Q: What is the target?

A: ParE, the toxin of a type II toxin-antitoxin system, parDE, from Algoriphagus.

Q: The target sequence is MEFVWTYNASEEYIQILEYLEKKWSLRVANKFVQDVDEKLELLLTNYYTFQKVEEKKVQKFLINKHITLFYLVEGKKIVLLHFWNNSQDPNKLSL

The starting minibinder is MEEEFSRRFERIKKAARRLLNRLEEEVEERLEAAKKGGDPERAEKEIESLVEDVESAVSRLFRLMMEALRQEQ

Here is the predicted structure of the unmutated complex.
């Protein structure tokens, strides 16, 4: 089971990282890095533990109180679609 | 395809440079504070933590670059 980072997810991750570093600090930016890594590991753990996965259906997973991950599962791949800042205009989210 | 990969590479490179520039600034601030009668041991610990934070972020950015390469194949 592997993660696949789409262009949109990668770009949004970098934008969030840069925003946090600029508006807050390196520590806050790195906390986001750690939150994402921790939650992706949790996502894998849940997959192996429960083994109930809806193929090709967009799902949500909260990274922290500010950031939501949108993903889907396709075969042995977890496809990361978007990192969404919860305070951002939801009308800009293309799903 | 070659233009899209080049843009992702430049984007990642720019983000890494910004993090390193910020690290330099914060390290200089801690060293200056220690020289002005601060706590050198605390400055050392804070600098070590800042370096670790930047290493983590840059490592993730590099992994995103490697993901982009794999997706081109």
């Amino acid at each position: 089971m592997e993660f696949v980072w789409t262009y949109n997810a990668s770009e949004e991750y970098i934008q969030i990282l840069e925003y946090l570093e600029k508006k807050w600090s390196l520590r806050v930016a790195n906390k986001f890095v750690q939150d994402v890594d921790e939650k992706l590991e949790l996502l894998l753990t849940n997959y192996y533990t429960f083994q109930k996965v809806e193929e090709k259906k967009v799902q949500k997973f909260l990274i922290n109180k500010h950031i939501t991950l949108f993903y889907l599962v396709e075969g042995k791949k977890i496809v990361l679609l978007h990192f969404w800042n919860n305070s951002q205009d939801p009308n800009k989210l293309s799903l | 395809m070659e233009e899209e990969f080049s843009r992702r590479f430049e984007r990642i490179k720019k983000a890494a440079r910004r993090l390193l520039n910020r690290l330099e600034e914060e390290v200089e601030e801690r060293l200056e504070a220690a020289k002005k009668g601060g706590d050198p041991e605390r400055a050392e610990k804070e600098i070590e933590s800042l370096v670790e934070d930047v290493e983590s972020a840059v490592s993730r950015l590099f992994r995103l670059m490697m993901e982009a390469l794999r997706q081109e194949q």

Where does it sit?

A: Its two helices lie against a mostly helical surface running from target Tyr7 to Asp37, beside a strand carrying Trp5. Structures and effects on binding alike are computed, not measured.

Q: Binder Leu64 rests on target Trp5, Tyr13 and Ile14. Is p.Leu64Arg likely to hurt the interaction?

A: Yes, it likely hurts badly, and no reliable pose emerges. A charge probably suits this greasy patch poorly.

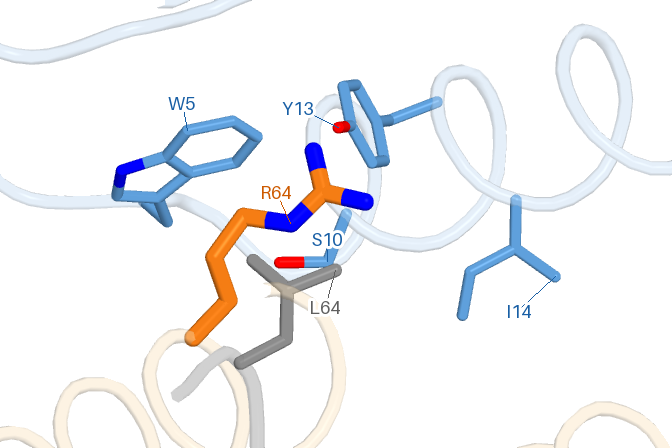
The p.Leu64Arg swap, overlaid on the starting pose by target Trp5, Tyr13 and Ile14, with the old side chain gray, the new orange and target residues blue. Throughout, dashed lines are the polar contacts of just the one model drawn; only those that persist from model to model count as bonds in the text.

Q: Binder Arg60 touches target Tyr13 and forms a salt bridge with Asp37. Could p.Arg60Leu cost some grip?

A: Yes, the predicted grip loosens sharply, leaving the placement uncertain. Leucine may fit poorly beside these polar groups.

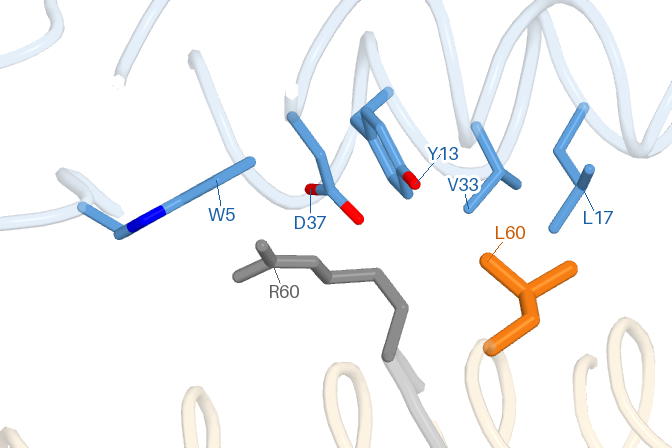
The p.Arg60Leu swap, overlaid on the starting pose near target Tyr13 and Asp37.

Q: Binder Arg18 pairs with target Glu21, hydrogen-bonds to Glu18's backbone and touches Lys22. Predict the consequence of p.Arg18Leu.

A: Probably much weaker engagement, with no dependable pose. This design may rely on those polar links, which leucine cannot make.

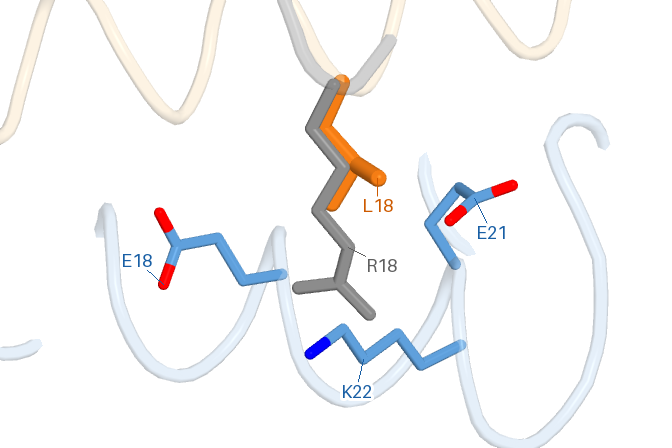
The p.Arg18Leu swap beside target Glu18, Glu21 and Lys22.

Q: Binder Asp53 hydrogen-bonds to target Asn30. How does p.Asp53Ala compare with the best design so far?

A: It probably underperforms, and its position is unsettled. Losing that hydrogen bond is a plausible cause.

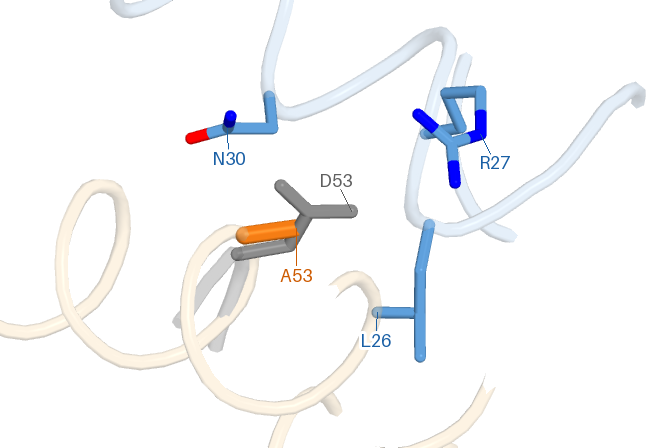
The p.Asp53Ala swap near target Leu26, Arg27 and Asn30.

Q: Binder Arg8 leans on target Tyr7. Is p.Arg8His expected to increase affinity?

A: Yes, an increase is expected, and the swap is kept. Histidine touches target Tyr7 and Ser10, so a compact ring may fit better. Elsewhere, binder Ile12 reaches target Ile14, while binder Arg11 loses its salt bridge to target Glu11.

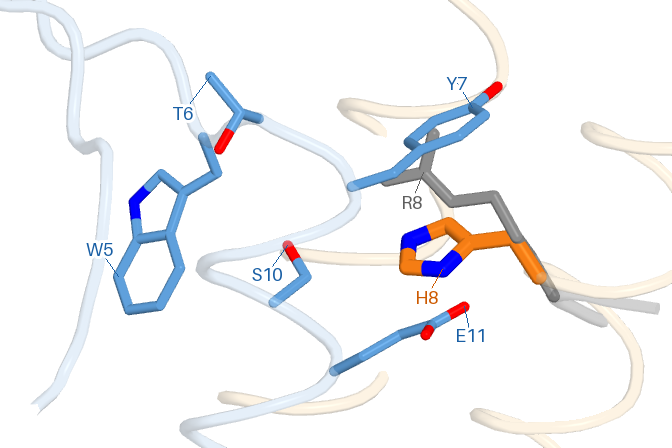
The p.Arg8His swap beside target Tyr7 and Ser10.

Q: Binder Arg18 now lies against target Lys22, a like charge. What is the net effect of p.Arg18Lys?

A: Essentially none is predicted, so arginine stays. Lysine pairs with target Glu18, and keeping the positive charge may be enough.

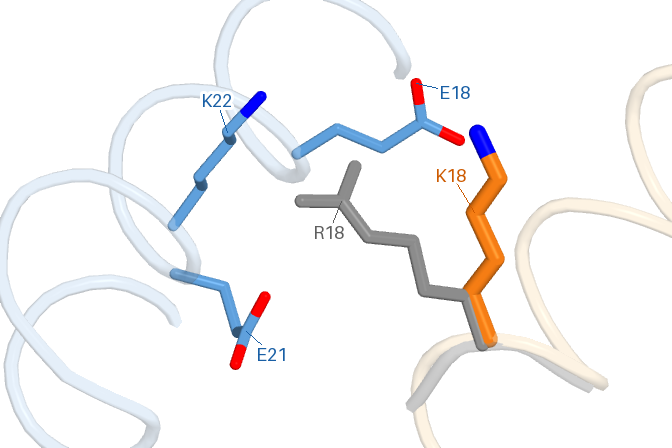
The p.Arg18Lys swap among target Glu18, Glu21 and Lys22.

Q: Binder Glu67 touches target Val4 and Trp5, bonding to the latter's backbone, while binder Ala68 grazes target Tyr7. Would p.Glu67Pro with p.Ala68Trp hurt?

A: Yes, probably severely, and the mutant has no trustworthy pose. Proline could disrupt the helix and tryptophan could crowd the interface, but their effects cannot be separated.

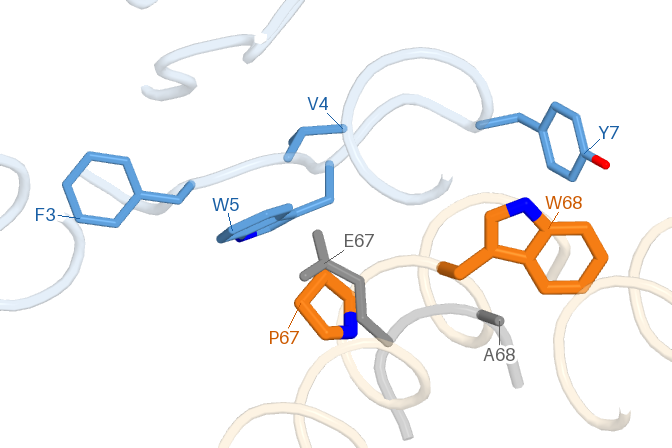
The p.Glu67Pro and p.Ala68Trp swaps near target Val4, Trp5 and Tyr7.

Q: Binder Glu72, in the tail, just brushes target Tyr7. Could p.Glu72Asp weaken the hold?

A: Yes, the modelled hold loosens. The shorter aspartate makes no lasting target contact, though so faint a lost touch hardly explains the result.

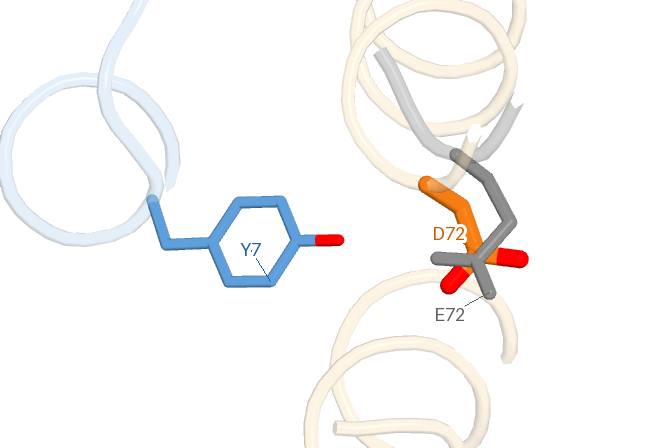
The p.Glu72Asp swap near target Tyr7.

Q: Binder Arg18 adjoins target Lys22, and binder Leu64 covers target Trp5, Ser10 and Tyr13. What do you predict for p.Arg18Ile with p.Leu64Val?

A: Probably far weaker engagement, without a settled pose. Valine may underfill the patch, isoleucine removes a charge, and both favor helices less. Either swap could be responsible.

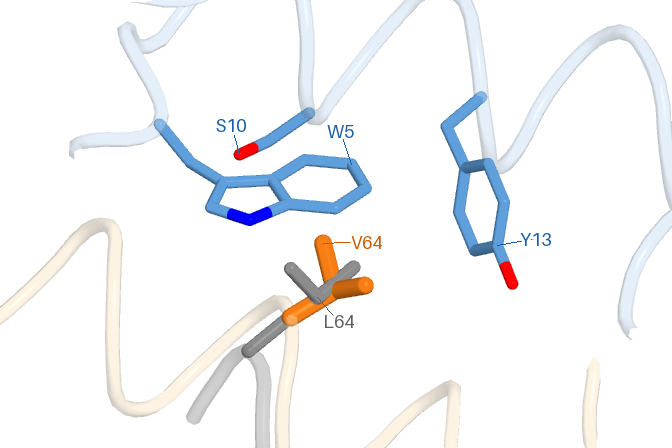
The p.Leu64Val swap by target Trp5, Ser10 and Tyr13.

Q: Binder Arg11 only skims target Glu11, Ile14, Gln15 and Glu18. How does p.Arg11Ala compare with the best design so far?

A: It probably falls short. Alanine grazes target Ile14 and Glu18, and binder Leu61 loses its packing on Ile14. Even a loosely placed positive charge may help between two glutamates.

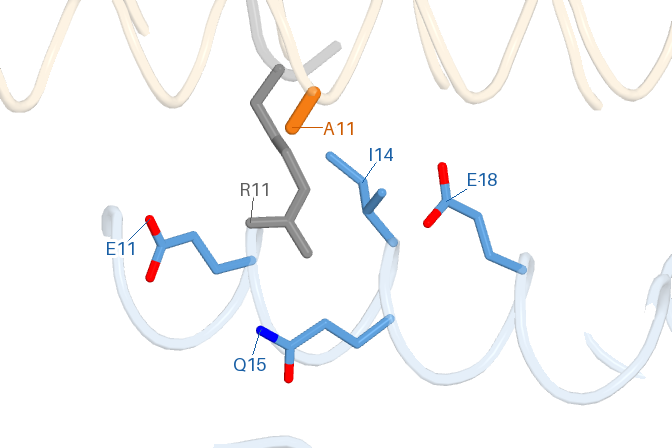
The p.Arg11Ala swap amid target Glu11, Ile14, Gln15 and Glu18.

Q: Binder Arg18 still sits against target Lys22. Should p.Arg18Phe raise affinity?

A: No, a large decrease is expected, with no clear placement. A bulky, uncharged ring seems ill suited to this charged surface.

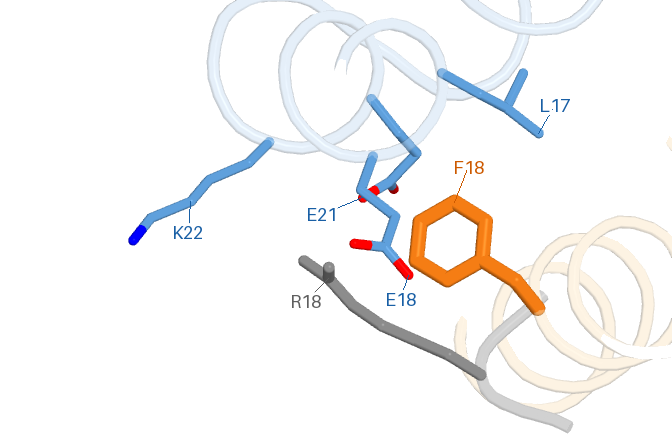
The p.Arg18Phe swap near target Glu18, Glu21 and Lys22.

Q: Binder Ala57 scarcely reaches target Asn30 and Val33, while binder Arg60 contacts target Trp5 and Tyr13 and pairs with Asp37. What is the net effect of p.Ala57Ile with p.Arg60Ser?

A: A large predicted gain, and both swaps carry forward. Ile57 nestles against target Leu17, Ala29 and Asn30, while Ser60 hydrogen-bonds to target Tyr13 and touches Val33. Isoleucine plausibly fills a hollow while serine supplies a small polar partner, but neither earns the credit alone. The salt bridge from position 60 appears dispensable here.

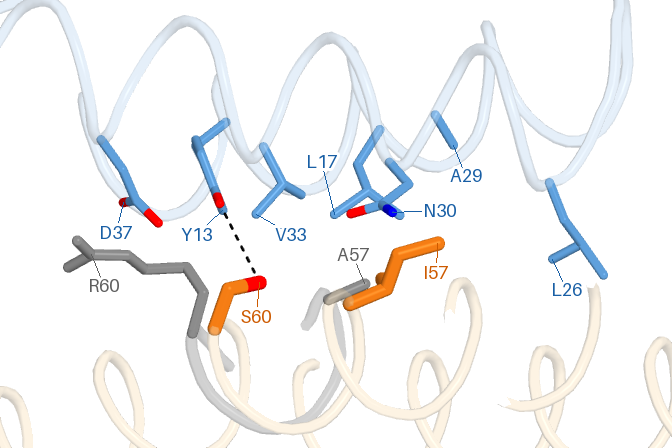
The p.Ala57Ile and p.Arg60Ser swaps near target Tyr13, Leu17, Ala29, Asn30 and Val33.

Q: Binder Arg18 now pairs with target Glu18 and Glu21, still next to Lys22. Is p.Arg18Leu likely to hurt in this setting?

A: No, the interaction probably stays about the same, and arginine is retained. Leucine merely brushes target Glu18. The swap so costly earlier may be tolerated because the second helix now anchors the binder better.

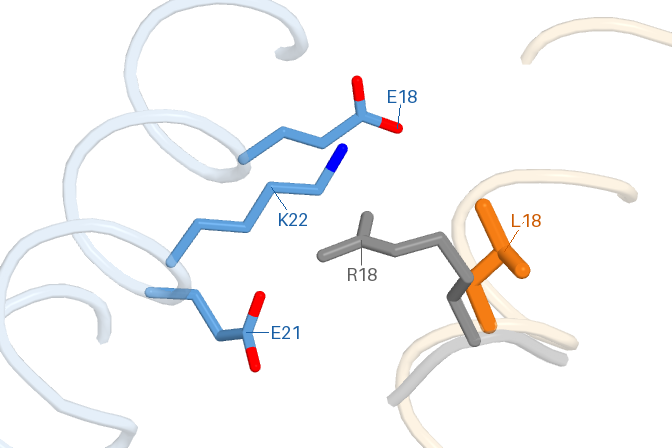
The p.Arg18Leu swap facing target Glu18, Glu21 and Lys22.

Q: Binder Ile57 sits on target Leu17, Ala29 and Asn30, and binder Glu67 bonds to target Trp5's backbone. Could p.Ile57Ser with p.Glu67Arg cost some grip?

A: Yes, the computed grip loosens greatly. Ser57 bonds to target Asn30 and touches Val33 but gives up Leu17 and Ala29. Arg67 only skims target Phe3 and Trp5. Lost packing, the lost backbone bond or both may be to blame.

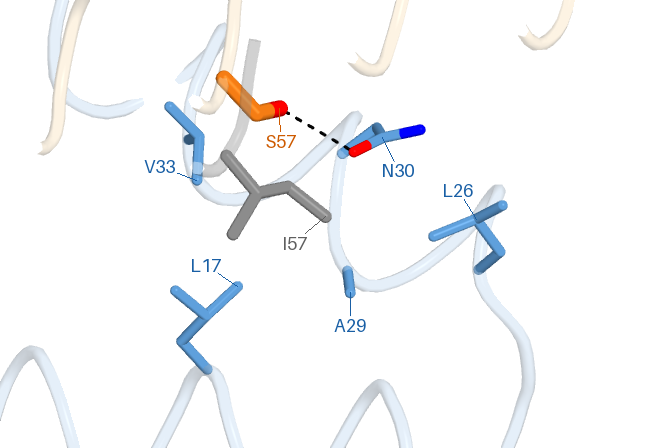
The p.Ile57Ser swap near target Leu17, Ala29, Asn30 and Val33.

Q: Binder Leu19 rests on target Leu17. Predict the consequence of p.Leu19Thr.

A: Probably stronger engagement, making this the best design so far. Threonine hydrogen-bonds to target Glu21, which loses its salt bridge with binder Arg22. Binder Ile57, Leu61 and Leu64 gain contact with target Leu26, Leu17 and Ser10, respectively. The smaller polar residue may let the helices settle more snugly.

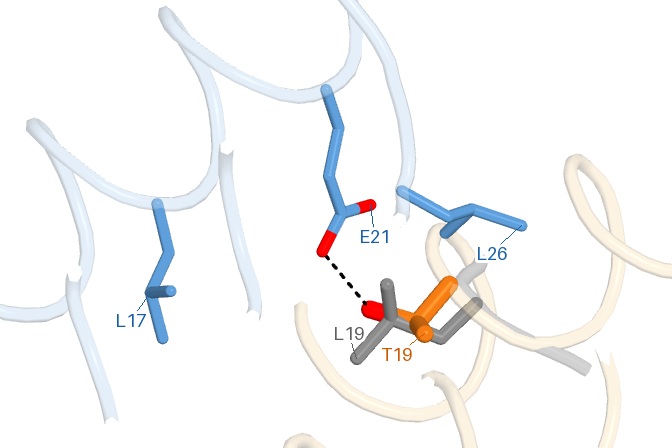
The p.Leu19Thr swap near target Leu17, Glu21 and Leu26.

Q: Binder Asp53 touches target Leu26, pairs with Arg27 and bonds to Asn30, while binder Leu64 covers target Trp5, Ser10, Tyr13 and Ile14. How does p.Asp53Ala with p.Leu64Arg compare?

A: It probably underperforms the best design so far, though it keeps a pose. Ala53 retains only a touch on target Asn30, and Arg64 loses target Ile14. Both swaps were unfavorable alone in the starting design, so both may contribute.

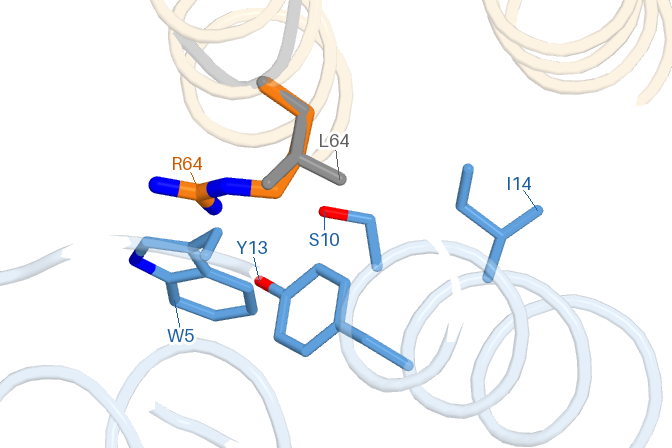
The p.Leu64Arg swap against target Trp5, Ser10, Tyr13 and Ile14.

Q: Which design is best overall?

A: The mutant combining p.Arg8His, p.Leu19Thr, p.Ala57Ile and p.Arg60Ser. It has a confidently modelled interface and is predicted to bind far better than the start.

Its sequence is MEEEFSRHFERIKKAARRTLNRLEEEVEERLEAAKKGGDPERAEKEIESLVEDVESIVSSLFRLMMEALRQEQ

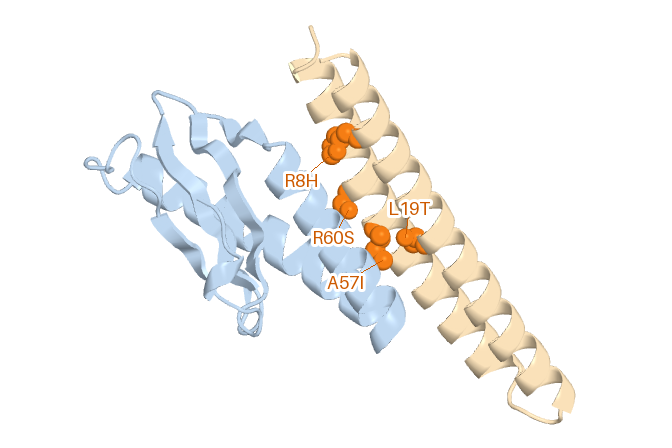
The final complex, with the target pale blue, the binder pale orange and side chains that differ from the start as orange spheres.

Q: What does this target want from a binder?

A: The predictions favor a hydrophobic core on the second helix, with binder Ile57, Leu61 and Leu64 covering target Trp5, Tyr13, Ile14, Leu17, Leu26 and Ala29. Around it, they favor polar partners: binder Asp53 for target Arg27 and Asn30, binder Ser60 for target Tyr13, and binder Glu67 for the backbone of target Trp5. Support for Ile57, Ser60 and Glu67 comes from paired swaps, and for Leu61 from contacts alone.

On the first helix, they favor binder His8 against target Tyr7, binder Arg11 between target Glu11 and Glu18, and binder Thr19 at target Glu21. A positive charge is the safer choice at binder position 18, though leucine is tolerated once Ile57 and Ser60 are present.

They argue against arginine at binder position 64, leucine at 60, phenylalanine at 18, alanine at 11 or 53 and aspartate at 72, and more tentatively against shrinking 57 or 64 or putting proline at 67.